The starting design is a 126-residue nanobody that lies across the helices of a bacterial OmpH family outer membrane protein, with all three CDR loops touching this target.

Target sequence: MKKLLYFMISLLICSTLSANEIGFIDTELVFQKAKFVQKFRENFSEKEKEFNKLIEKKSKKIEEAIAKKKPEEDIRKMVSKRDEELEPKKQELMQYEMSFRQNFLLNITSTAKKVAEELGIDMVIDKQIVYFGGFDLTDLVIERLNK

Starting nanobody: QVQLVESGGGLVQAGGSLRLSCAASGRTFSINAMGWYRQAPGKQRELVAAITSSGSTIYGDFVKGRFTISRGNAKNTVYLQMNSLSVEDTAVYYCAAATKYSALGGYKGPEQYDYWGQGTQVTVSS

Every structure and binding effect described here comes from computation rather than experiment. Residues are numbered sequentially along each chain, not by an antibody scheme.

In CDR1, Arg27 forms a salt bridge with target Glu63, and Phe29 rests in a largely hydrophobic patch beside it. In CDR2, Ser53 and Ser54 meet target Lys90 and Met94. CDR3 sets Tyr101 against target Glu48, Phe51 and Leu93, while its backbone hydrogen-bonds to target Glu48, Asn52 and Glu97. Further along that loop, Lys108 pairs with target Glu28. Each variant is built on the best design so far, which we call the baseline.

The first variant combines Phe29Ser and Ser54Thr. Phe29 lies against target Ile62, Glu63, Ile66, Val79 and Arg82, with a backbone hydrogen bond to the arginine, and Ser54 touches target Met94. Binding-wise, the variant is predicted to be severely impaired, and it is dropped. It has no reliable pose to inspect. Stripping the ring from a hydrophobic patch is a plausible cause, though the threonine may contribute.

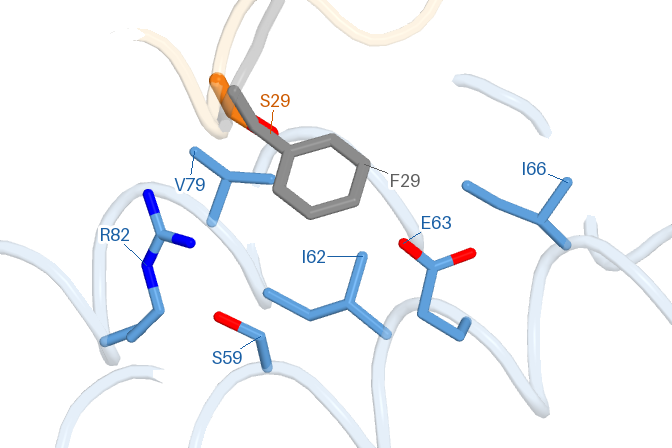
Phe29Ser laid onto the baseline pose near target Ile62, Ile66, Val79 and Arg82, with the old side chain gray, the new one orange and target residues blue. Here and below, any dashes link polar atoms that lie close in one sampled model; the discussion ignores those that don't recur across predictions.

Ser53Asp changes the CDR2 serine that hydrogen-bonds to target Lys90. Next to the baseline, this variant is predicted to bind better, and it becomes the new baseline. The hydrogen bond turns into a salt bridge, while binder Phe29 trades target Ile66 for Ser59. The gain belongs to this lone substitution, probably because a short carboxylate complements the lysine's positive charge.

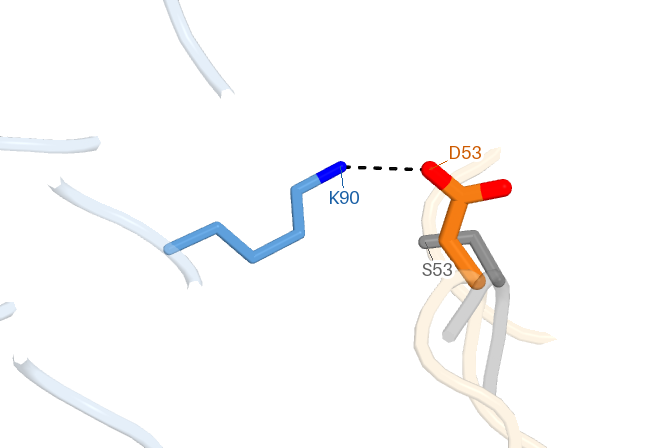
Ser53Asp beside target Lys90.

Phe29Asp comes together with Leu104Arg. Phe29 now rests on target Ser59, Ile62, Val79 and Arg82, and Leu104 in CDR3 bonds through its backbone to target Glu97. Per the model, the pair probably weakens recognition a great deal, so neither is kept. Both backbone bonds survive, and Asp29 even forms a salt bridge with target Arg82, but its packing shrinks to Val79. Binder Arg104 ends up near target Arg101, and binder Arg27 near target Arg82. Lost packing and like-charge repulsion may together outweigh the new ion pair.

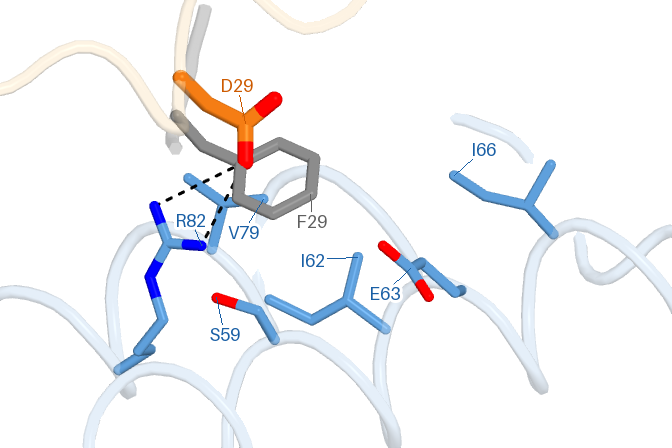
Phe29Asp among target Ser59, Ile62, Val79 and Arg82.

Phe29Tyr and Tyr101Ser alter both of the contacting aromatics. Phe29 occupies its patch around target Ile62 and Val79, while Tyr101 in this baseline lies against target Phe44, Glu48, Phe51 and Leu93. Predicted binding is greatly impaired, and the baseline stands. The model cannot place the variant with confidence. Serine would leave most of the space at 101 unfilled, but we cannot separate that from the added hydroxyl at 29.

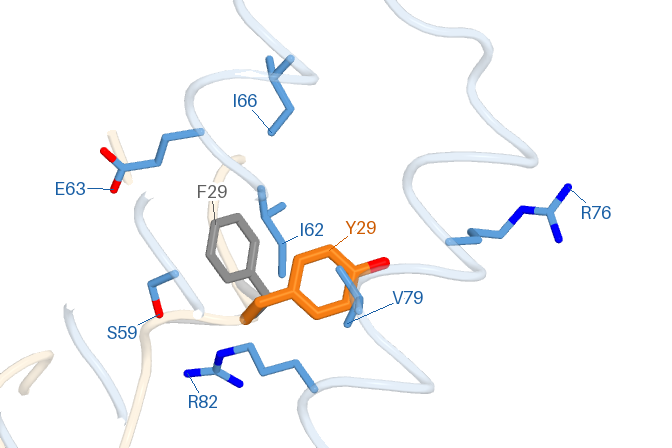
Phe29Tyr laid onto the baseline pose, with target Ile62, Ile66, Arg76, Val79 and Arg82.

The next variant carries Ser54Phe and Ser102Ile. Ser54 sits on target Met94, and Ser102 in CDR3 only grazes target Glu48. Compared with the baseline, it is expected to bind worse and is set aside. Phe54 spreads over target Glu87, Lys90 and Met94, and Ile102 leans on Glu48. Meanwhile binder Phe29 loses target Ser59, and binder Tyr101 loses target Glu48. Perhaps the added contact is of the wrong kind, since greasy side chains shield charged groups from water without offering them a partner.

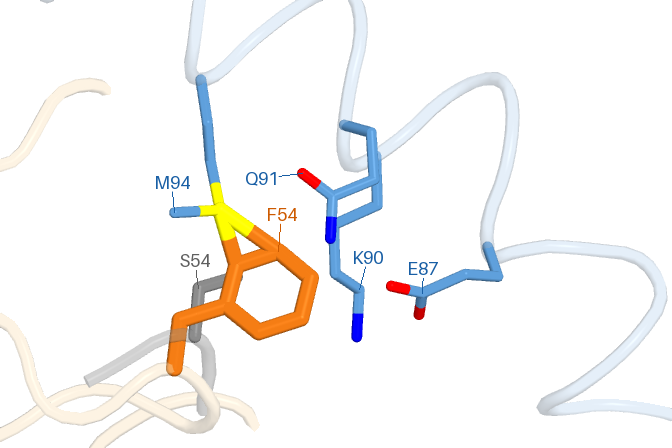
Ser54Phe with target Glu87, Lys90, Gln91 and Met94.

Asp53Glu lengthens the side chain paired with target Lys90, and Tyr101Phe takes the hydroxyl off the ring that touches target Phe44, Glu48, Phe51 and Leu93. According to the model, the combination probably impairs recognition, and it is not carried forward. Glu53 keeps the salt bridge. Phe101 holds target Phe51 and Leu93 but exchanges Phe44 and Glu48 for Lys90 and Met94, and binder Ala103 picks up target Glu97. These contacts do not clearly explain the loss or assign it to either substitution.

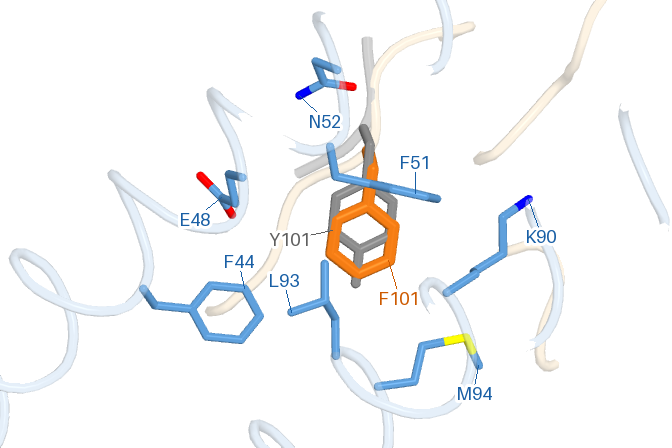
Tyr101Phe amid target Phe44, Glu48, Phe51, Lys90, Leu93 and Met94.

Tyr101Met, made alone, replaces that same ring, which also makes a backbone hydrogen bond to target Asn52. In binding terms, the variant is predicted to be badly impaired, so tyrosine stays. No dependable pose emerges, but here the responsible substitution is unambiguous. Hydrophobicity alone seems insufficient: a flexible methionine probably cannot match the flat, rigid face that a ring presents to target Phe44 and Phe51.

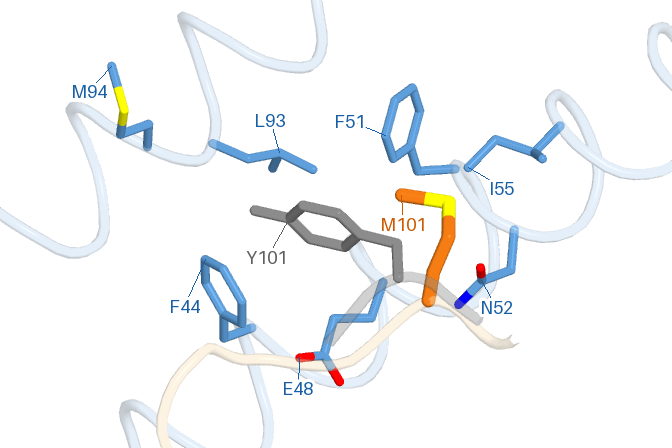
Tyr101Met laid onto the baseline pose near target Phe44, Phe51, Asn52 and Leu93.

Arg27Asn is paired with Ala103Arg. Arg27 makes the salt bridge to target Glu63, while Ala103 touches target Phe44 and bonds through its backbone to Glu48. Against the baseline, the variant is computed to bind far worse and is discarded. Without a trustworthy pose, we can only guess whether the lost ion pair, a bulky charge crowded against target Phe44, or both are responsible.

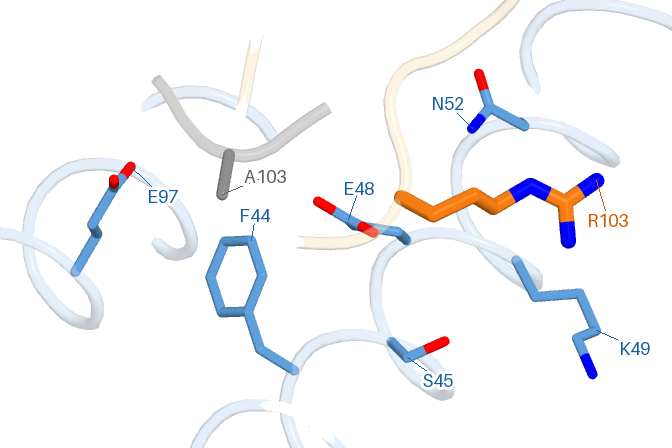
Ala103Arg laid onto the baseline pose, with target Phe44, Glu48, Lys49 and Glu97.

Ser56Gln and Tyr101Thr change a CDR2 serine that brushes target Met94 and the ring seated against target Phe44, Phe51 and Leu93. Per the model, they probably damage recognition severely, and the baseline is retained. The binding mode is left uncertain. A short, branched threonine is unlikely to replace the ring's packing, in line with the methionine result, although Gln56 is not tested separately.

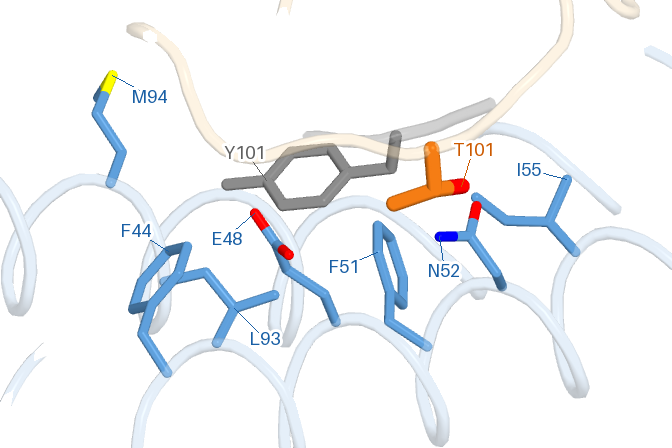
Tyr101Thr laid onto the baseline pose beside target Phe44, Glu48, Phe51 and Leu93.

Ser30Asn modifies a CDR1 residue in marginal contact with target Arg82. Binding-wise, the variant is predicted to be essentially unchanged, and it is not adopted. Asn30 hydrogen-bonds to target Glu63, and binder Phe29 regains target Ile66 at the expense of Ser59. The new bond may simply be worth about as much as the bonds to water that it replaces.

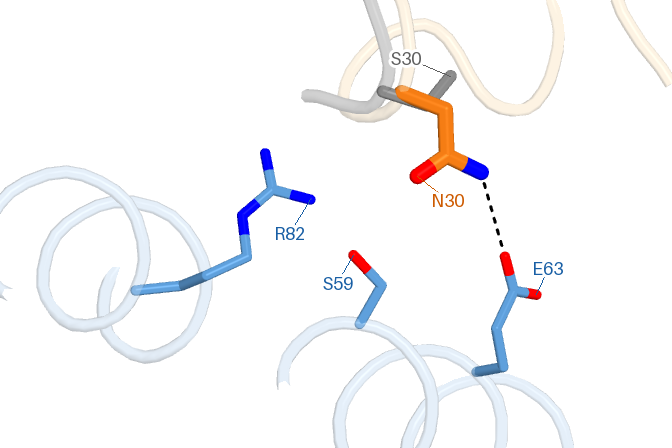
Ser30Asn with target Ser59, Glu63 and Arg82.

Phe29Thr and Asn32Met both fall in CDR1, where Phe29 covers target Ser59, Ile62, Val79 and Arg82, and Asn32 just reaches target Ile55. Next to the baseline, the variant is predicted to bind much worse, and both substitutions are dropped. Met32 does settle against target Ile55, and binder Tyr101 swaps target Phe44 for Lys90. Thr29 retains the backbone bond to target Arg82 but packs only against Val79. As with aspartate, the likely problem is that a small side chain leaves most of the patch uncovered.

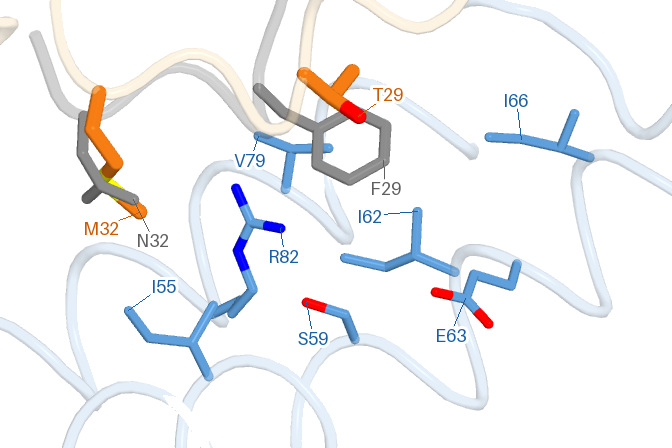
Phe29Thr and Asn32Met with target Ile55, Ile62, Val79 and Arg82.

Tyr101Phe returns, this time with Ser54Gln. Ser54 touches target Met94, and Tyr101 contacts target Phe44, Glu48, Phe51 and Leu93. The model indicates that the pair probably enhances recognition, and both join Asp53 in the baseline. Gln54 lies along target Lys90 and Met94 and hydrogen-bonds to Gln91. Phe101 keeps target Phe44, Phe51, Leu93 and the backbone bond to Asn52, exchanging Glu48 for Lys90. Glutamine may suit this mixed surface because it offers both a packing stem and a polar tip. Neither substitution is isolated, but the tyrosine hydroxyl looks dispensable, which casts some suspicion on Glu53 in the earlier pairing.

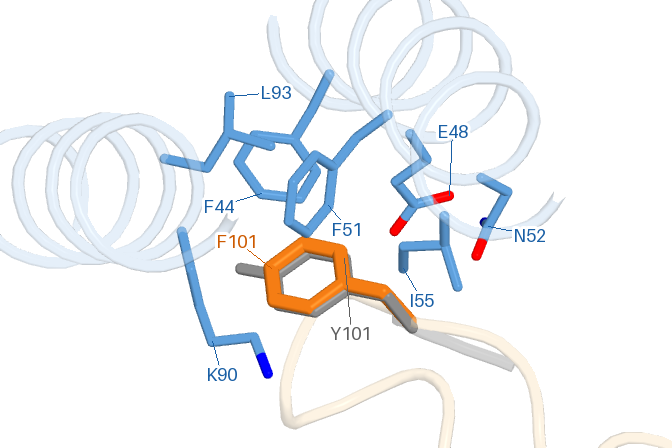
Tyr101Phe among target Phe44, Phe51, Asn52, Lys90 and Leu93.

Ala103Leu and Gln112Glu are both in CDR3. Ala103 sits against target Phe44 with its backbone bonded to Glu48, whereas Gln112 has no consistent target contact. Modelled binding is impaired, and the baseline holds. Glu112 stays unengaged, while Leu103 adds target Met94 and Glu97, and the pose shifts. Binder Leu104 moves onto target Arg41 and Phe44, losing its backbone bond to Glu97. Binder Phe101 trades target Phe44 for Glu48, and binder Gln54 comes off target Lys90. The larger side chain at 103 appears to gain its contacts by displacing its neighbors.

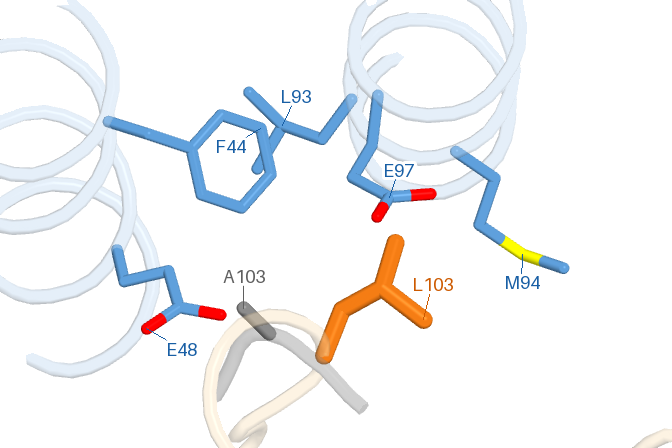
Ala103Leu with target Phe44, Glu48, Leu93, Met94 and Glu97.

Phe29Leu is combined with Lys100Asn. In the current baseline, Phe29 touches target Ile62, Glu63 and Val79, and Lys100 in CDR3 skims target Asn52. Per the model, the pair probably impairs recognition heavily, and it is not kept. No convincing complex is obtained. Even leucine may lack the breadth to stand in for the ring, though the change at 100 could share the blame.

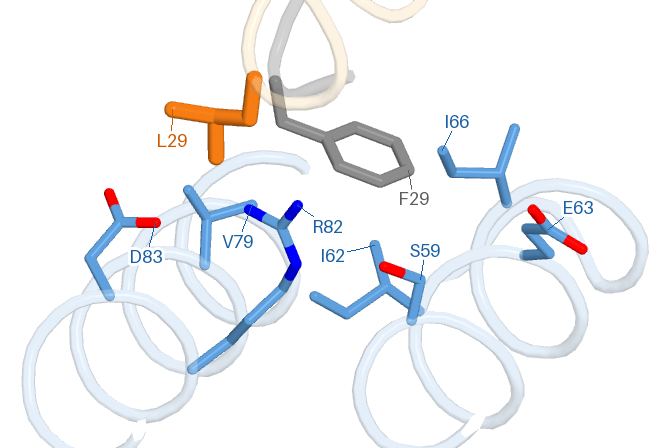
Phe29Leu laid onto the baseline pose near target Ile62, Glu63, Val79 and Arg82.

Asn32Gln comes with Lys108Gln. Asn32 makes only glancing contact with target Ile55 and Lys90, and Lys108 forms the salt bridge with target Glu28. Binding-wise, the variant is predicted to be improved, and both substitutions are kept. Gln32 now hydrogen-bonds to target Lys90, while Gln108 has no lasting contact. The extra methylene at 32 plausibly brings the amide within reach. The salt bridge at 108 seems expendable, although the two effects are not separated.

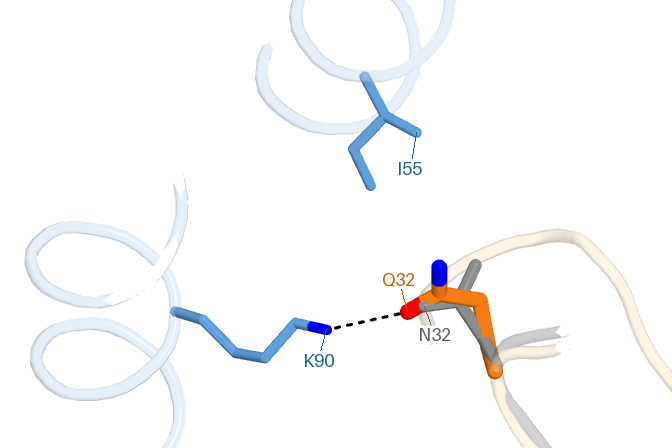
Asn32Gln beside target Ile55 and Lys90.

That variant is the best design of the run. It carries Asn32Gln, Ser53Asp, Ser54Gln, Tyr101Phe and Lys108Gln, has a confidently modelled interface, and is predicted to bind far better than the starting nanobody.

Final nanobody: QVQLVESGGGLVQAGGSLRLSCAASGRTFSIQAMGWYRQAPGKQRELVAAITDQGSTIYGDFVKGRFTISRGNAKNTVYLQMNSLSVEDTAVYYCAAATKFSALGGYQGPEQYDYWGQGTQVTVSS

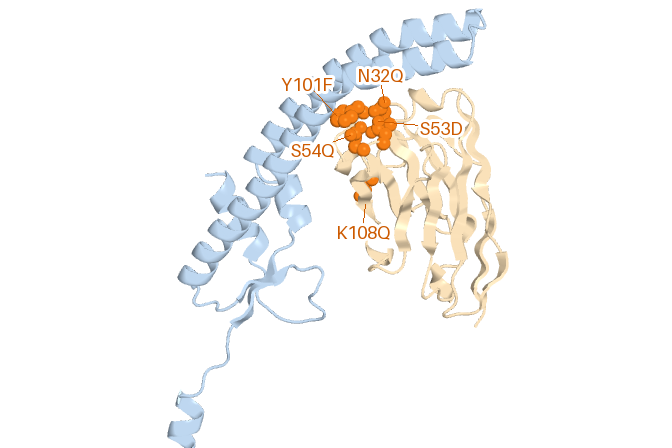
The whole final complex, with the target pale blue, the binder pale orange and side chains that differ from the start as orange spheres.

For this target, the predictions favor two aromatic anchors with a polar cluster between them. One anchor is phenylalanine at binder position 29, against target Ile62, Ile66, Val79 and Arg82. Every variant replacing it fares far worse, though each also carries a second substitution. The other is phenylalanine or tyrosine at 101, against target Phe44, Phe51 and Leu93. Between them, the favored design surrounds target Lys90 with an aspartate at binder position 53 and glutamines at 32 and 54, the aspartate having the most direct support.

The predictions also favor keeping binder position 103 small, preserving the CDR3 backbone bonds to target Glu48, Asn52 and Glu97 and, less certainly, leaving binder Arg27 paired with target Glu63. They argue against giving up either ring, putting large hydrophobic groups on the charged surface facing binder positions 54 and 102, or bringing positive charge near target Arg101. Added contacts seem to help when their chemistry matches the surface and both anchors stay seated.